The target is a secreted protein/lipoprotein from Virgisporangium.

Target sequence: MRAETPRWWEAGGRTTSALIAGLLVLSGCGAPRRDRSPEPPAVSLAPAATPTPDPSTSAVTAALAAYRSMWTSYIEAGRTTDPQDDAVIGRYADGDALAALQAGLDVNRRDGVIVKGDVTMSPKTTAMTPGKVEVLDCLDTSASTRVKATPGGAPFTDSPGGKRRVTASVRDLAGTWKVISFVPYEVGSC

Starting binder: DIYSKMNSDEQFMFIFLTVRGLRKAKEKGKFNLEFFYNYFKPYFKDEKKLEKMMKFVEELLKEL

Predicted complex (target, then binder):
């Protein structure tokens, strides 16, 4: 088929819409839990005075740890087609970041592929405001690949990965730092 | 389906950029292909990949 520039905008794809539509439904409300207040009474014997870390250093350390843990938990969840470990990603990601990573896992499972290998990260902070840290990373995926979870079926050959710039926003959500959003750039962008 | 023919690097990039692009479109009330093209263009050096991205988004918009 001879595709013209205006026509490439008109391809259809119901399967793709189902994945994205699921992401839109995830804007859930923060309905309060109806708690029973069972509290274990574990009380420390005596308070010890310890130096309080500088808040900026603590925020940077926690934000970078959340960023790194987001990627490692995503890679680990992708090693199997079983979604049991997907919830671990939610310890380190929320919002758009969590939605995109979950969508990526869902596609891998639809296609019967798993992740082998690991990624290398080199994140640094580029900005900070109270409760929010901006991160810049050169994410290297060259040592990770996707393979069929079981032999057989149509051949699957993954492209080699590479280094890509990633920008991310990390927020303190009620004492827990999570990546809220990130933007991956094309391989070769760093 | 365009998505299933992508390699894993394209699939990952396209999913995440789409999530961001849809959120931006909702914030600005602009669900048109020119908006998405301008939003995605800085993330691509390869025009053929950007064209794939735009076809992917166009398919998605028809289902929404």

All structures and binding outcomes here are computed predictions, and none comes from an experiment.

## Histidine at 58

What does E58H do in the binder's third helix? Predicted stability stays about the same. E58 only grazes target W9 and E10, and the histidine finds no lasting partner, although the binder moves somewhat. With so little contact to lose, the position seems to matter little. The starting binder remains the working design.

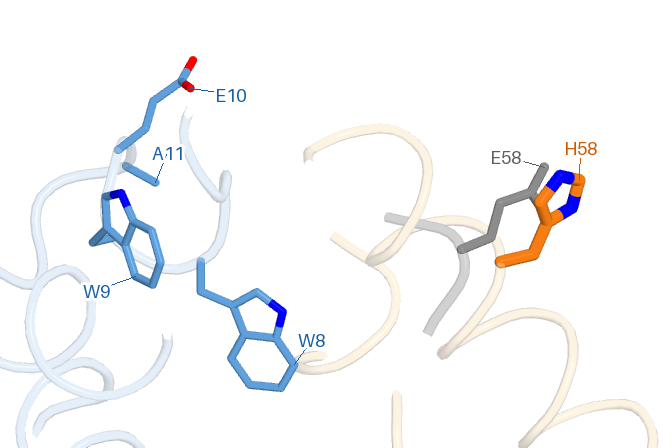
E58H near target W8, W9, E10 and A11, with the old side chain gray, the new one orange and target residues blue. Throughout, dashed lines are the polar contacts of just the one model drawn; the text goes by what most predictions agree on, which may be fewer bonds.

## Lysine at 44

How does the loop substitution F44K fare? It is predicted to destabilize the complex and is not kept. F44 makes only glancing contact with target E186, and the lysine candidate cannot be placed reliably on the target. That faint contact does not explain the loss, though the ring may support the binder's own fold.

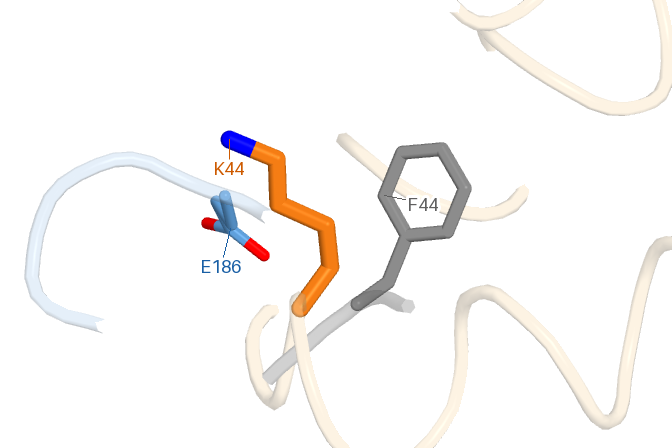
F44K beside target E186, with the candidate overlaid on the earlier design's pose.

## Asparagine at 9

What follows from D9N in the first helix? The prediction is a less stable complex, so D9 stays. The aspartate forms a salt bridge with target R164 and rests against target V187. Asparagine is similar in size but uncharged, which suggests that the charge matters. The candidate's placement is too uncertain to read new contacts from it.

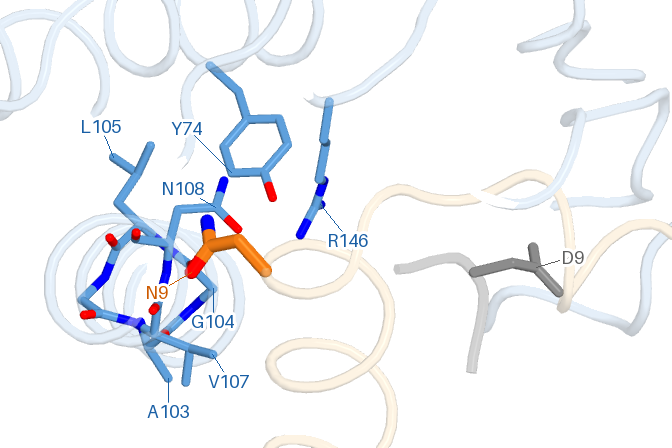
D9N overlaid on the earlier design's pose, with target residues including Y74, V107, N108 and R146.

## Arginine at 60

What happens with L60R in the third helix? It is predicted neither to stabilize nor to destabilize the complex appreciably. L60 makes a hydrophobic contact with target I20, whereas the arginine, in an adjusted pose, just brushes target T5, W8 and W9. The leucine contact appears dispensable, and the working design is unchanged.

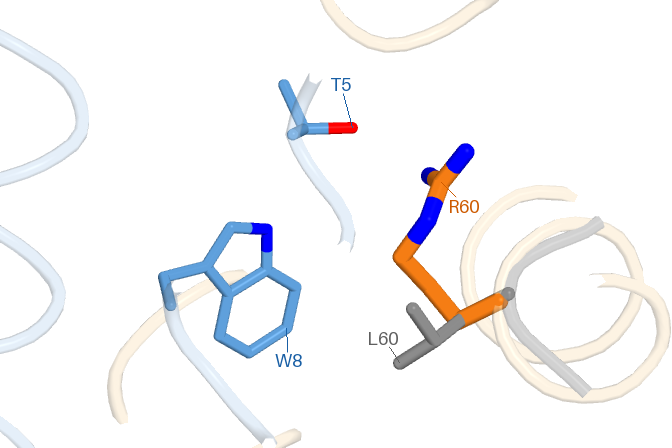
L60R with target T5 and W8, the old binder overlaid on the new pose.

## Glutamate at 55

How does the charge reversal K55E turn out? Again, the modelled complex is about as stable as before. K55 lies against target W8, while the glutamate holds no consistent contact as the binder repositions. The third helix's contacts with the target's N-terminal stretch seem to contribute little. K55 is retained.

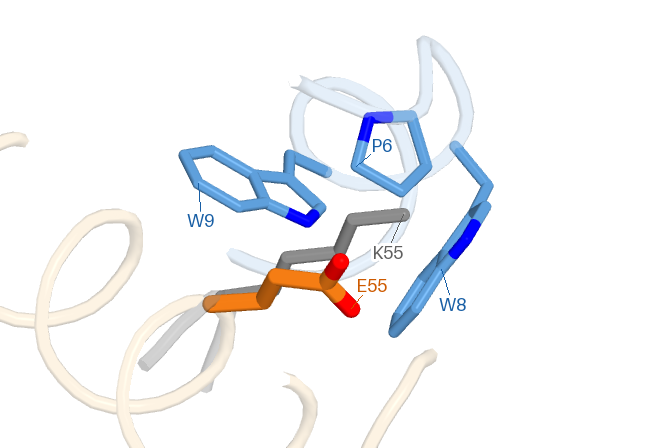
K55E near target P6, W8 and W9.

## Lysine at 63

What comes of E63K, near the binder's C-terminus? This candidate is predicted to stabilize the complex greatly and becomes the working design. E63 only skims target S17, and K63 has no persistent partner, so local contacts do not account for the gain. The binder settles differently, however, bringing its F16 against target Y74 and its R23 against target A99. The benefit may be indirect, through better seating of the first helix.

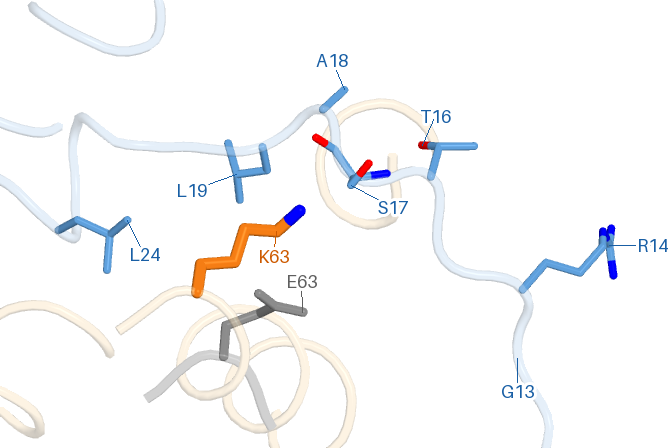
E63K with target residues including R14, T16, S17 and L19.

## Proline at 20

What is the effect of R20P, within the first helix? A large stabilization is predicted, and the substitution joins E63K in the working design. R20 lies against target V183, whereas the proline meets target D96. As the binder moves, its L17 reaches target V183 and P184, and its Y43 forms a backbone-to-backbone hydrogen bond with target E186. Binder K49 loses its packing against that glutamate.

Proline usually disrupts a helix. Here, removing the long arginine, perhaps with a local bend, may let the binder sit closer to the target's V183–E186 segment.

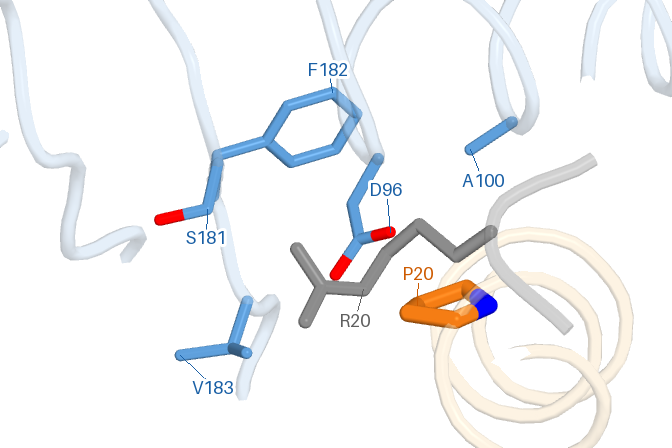
R20P with target D96, A100, F182 and V183.

## Isoleucine at 17

How does L17I compare with the working design? It is predicted to destabilize the complex severely, and leucine stays. L17 touches both target V183 and P184, but isoleucine reaches only P184. The backbone bond between binder Y43 and target E186 also disappears, while binder S8 gains a hydrogen bond to the backbone of target S159. Isoleucine is just as hydrophobic but branches nearer the backbone, so shape is the likely problem.

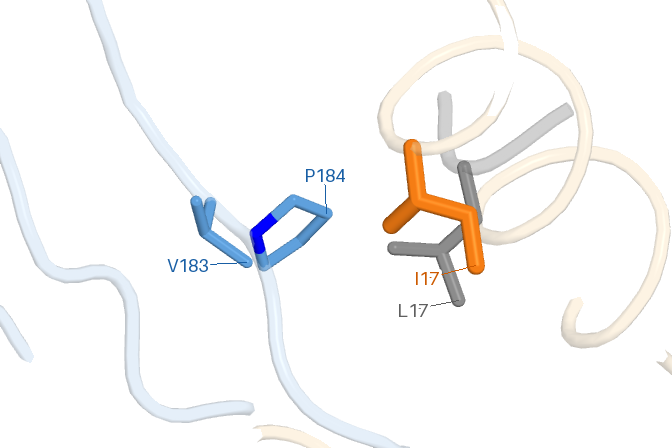
L17I against target V183 and P184.

## Arginine at 11, isoleucine at 45

What do the paired substitutions Q11R/K45I do? Together they are predicted to stabilize the complex, and both enter the working design. In the first helix, Q11 hydrogen-bonds to target R146. The longer, positive R11 instead lies along target V107 and F156 and forms a salt bridge with target D111. In the loop, I45 preserves the lysine's backbone hydrogen bond to target E186 and adds contact with target G188 and S189.

The binder also resettles. Its N7 meets target S159, and its S8 trades packing against S159 for contact with target F156 and a backbone bond to target T157. Binder D9 leaves target V187, and binder R23 leaves target A99. Either substitution could be responsible for the gain, since neither is tried alone.

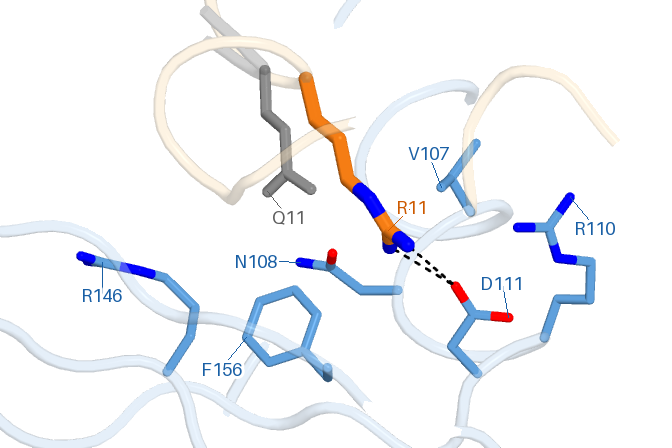
Q11R with target V107, D111, R146 and F156.

## Threonine at 23

Does R23T in the first helix alter the outcome? Hardly: predicted stability holds level. R23 touches target D96 and forms a salt bridge with it. Threonine keeps the contact and offers a hydrogen bond instead, while binder V19 also reaches D96. A small polar group appears to serve about as well as a positive charge here. The working design keeps R23.

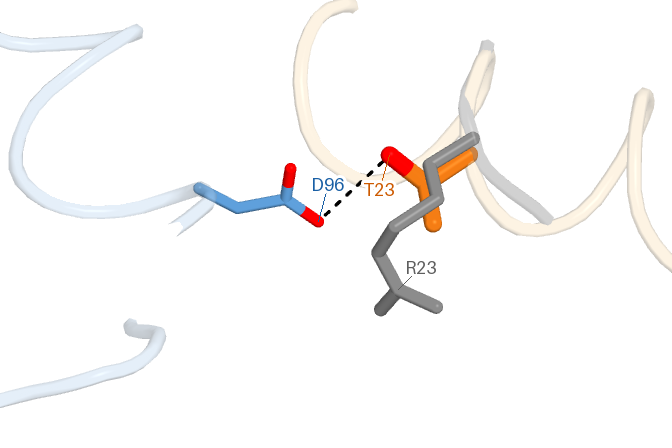
R23T beside target D96, the old binder overlaid on the new pose.

## Arginine at 17, aspartate at 43

Where does L17R/Y43D lead? It leads to a sharp predicted destabilization, and the pair is dropped. The binder adopts a different arrangement, in which R17 still touches target V183 and P184 and adds a hydrogen bond to the P184 backbone. D43, at the end of the second helix, loses the tyrosine's contacts with target V183 and Y185 and its backbone bond to target E186. Two charges are probably a poor match for this largely nonpolar patch, but their separate effects are unknown.

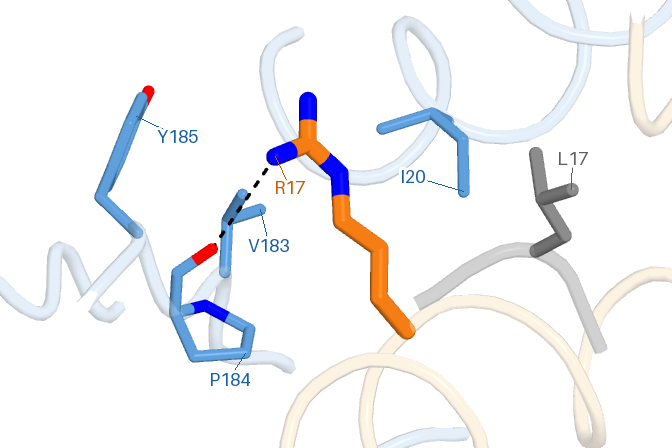
L17R with target I20, V183, P184 and Y185, the old binder overlaid on the new pose.

## Histidine at 16

What does F16H change in the middle of the first helix? Little changes in predicted stability, and F16 stays. The phenylalanine nestles among target W71, Y74, A100, L101, F182 and P184. Histidine keeps all but W71 and Y74. Binder I15 exchanges target G104 for A100, and binder L17 loses target V183 and P184. These losses carry no evident cost, perhaps because a smaller flat ring still fills enough of the pocket.

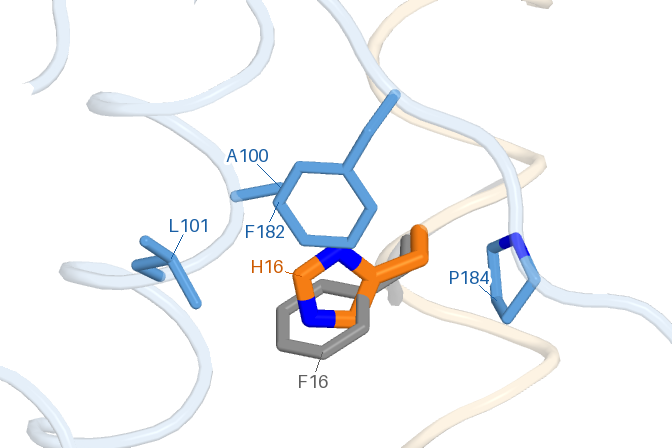
F16H among target A100, L101, F182 and P184, the old binder overlaid on the new pose.

## Serine at 46

What is the result of D46S in the loop before the third helix? The complex is predicted to be about equally stable. Both residues hydrogen-bond to target E186 through their backbone. Serine removes a negative charge close to that glutamate, yet brings no clear benefit, so the repulsion is probably mild. D46 remains in the working design.

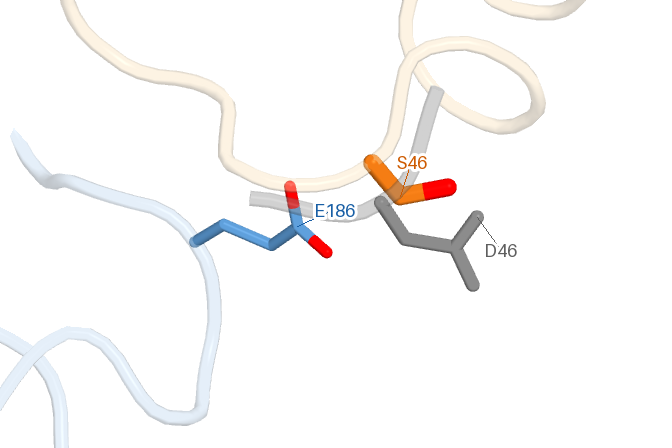
D46S next to target E186.

## Glutamine at 3

How does Y3Q, near the binder's N-terminus, perform? Destabilization is predicted, so the tyrosine is retained. Both side chains touch target V107, but with glutamine the binder slides. Its D1 loses a salt bridge to target R110, its S8 loses target F156 and the backbone bond to target T157, and its R11 approaches the like-charged target R146. The broad ring may help hold this end of the binder in position.

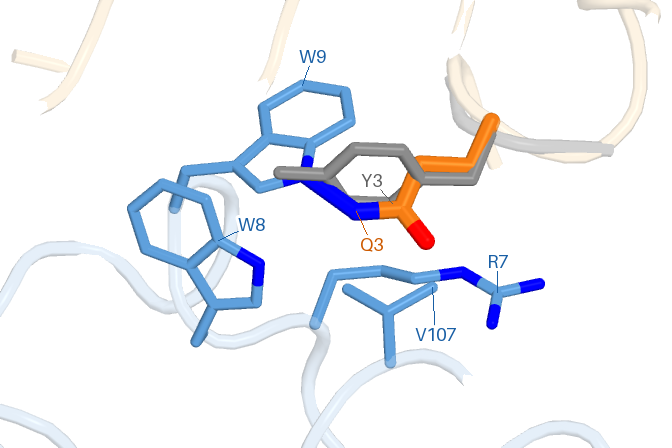
Y3Q with target R7, W8, W9 and V107, the old binder overlaid on the new pose.

## Aspartate at 7, glycine at 43

What does N7D/Y43G bring? The pair is predicted to destabilize the complex and is not carried forward. N7, just before the first helix, touches target T157 and S159, whereas aspartate scarcely reaches S159. G43 keeps the backbone bond to target E186 but has no side chain to cover target V183 and Y185.

The binder moves, losing the same D1 and S8 contacts as with Y3Q and again placing its R11 near target R146. New contacts from binder S8 to target S159 and from binder D9 to target V187 apparently do not compensate. The loss cannot be assigned to either substitution alone.

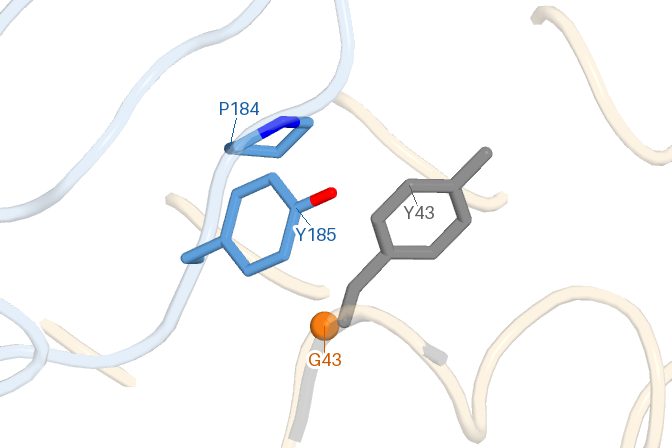
Y43G with target P184 and Y185, the old binder overlaid on the new pose.

## The resulting design

The best design overall carries Q11R/R20P/K45I/E63K. It is predicted to form a far more stable complex than the starting binder, and its interface is modelled with confidence.

Final binder: DIYSKMNSDERFMFIFLTVPGLRKAKEKGKFNLEFFYNYFKPYFIDEKKLEKMMKFVEELLKKL

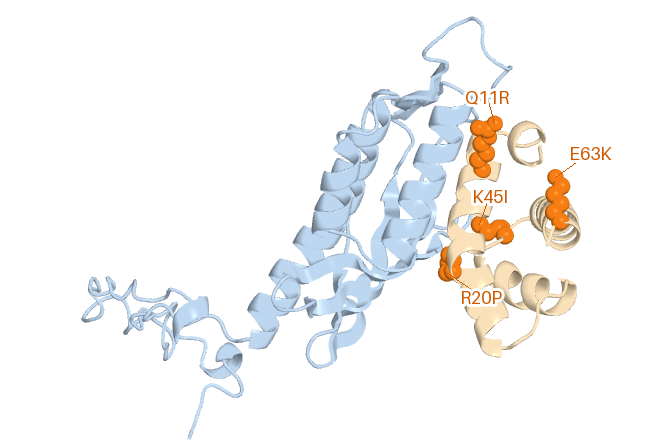
The whole final complex, with the target pale blue, the binder pale orange and side chains that differ from the start as orange spheres.

## What this target wants

The predictions favor a hydrophobic face on the binder's first helix, with F12, M13, I15, F16 and L17 covering the target surface around W71, A100–V107 and F182–Y185. Leucine is preferred at binder position 17, while 16 tolerates histidine. Proline is favored over arginine at 20, and either arginine or threonine at 23 can partner target D96.

Around this core, the predictions favor a negative charge at binder position 9 for target R164 and an aromatic ring at 3 for target V107. Binder R11, paired with target D111, and I45, beside target G188 and S189, are supported as a combination. Binder S8 anchors to the target's F156–S159 loop, while Y43 covers target V183 and Y185 and joins I45 and D46 in backbone bonds to target E186. The third helix's contacts with the target's N-terminal stretch appear expendable, although lysine at 63 is strongly favored, probably indirectly.

The changes to avoid are those predicted to weaken binding: neutralizing D9, placing isoleucine at 17, replacing the ring at 3 with glutamine or at 44 with lysine, and combining loss of Y43 with a new charge at 7 or 17.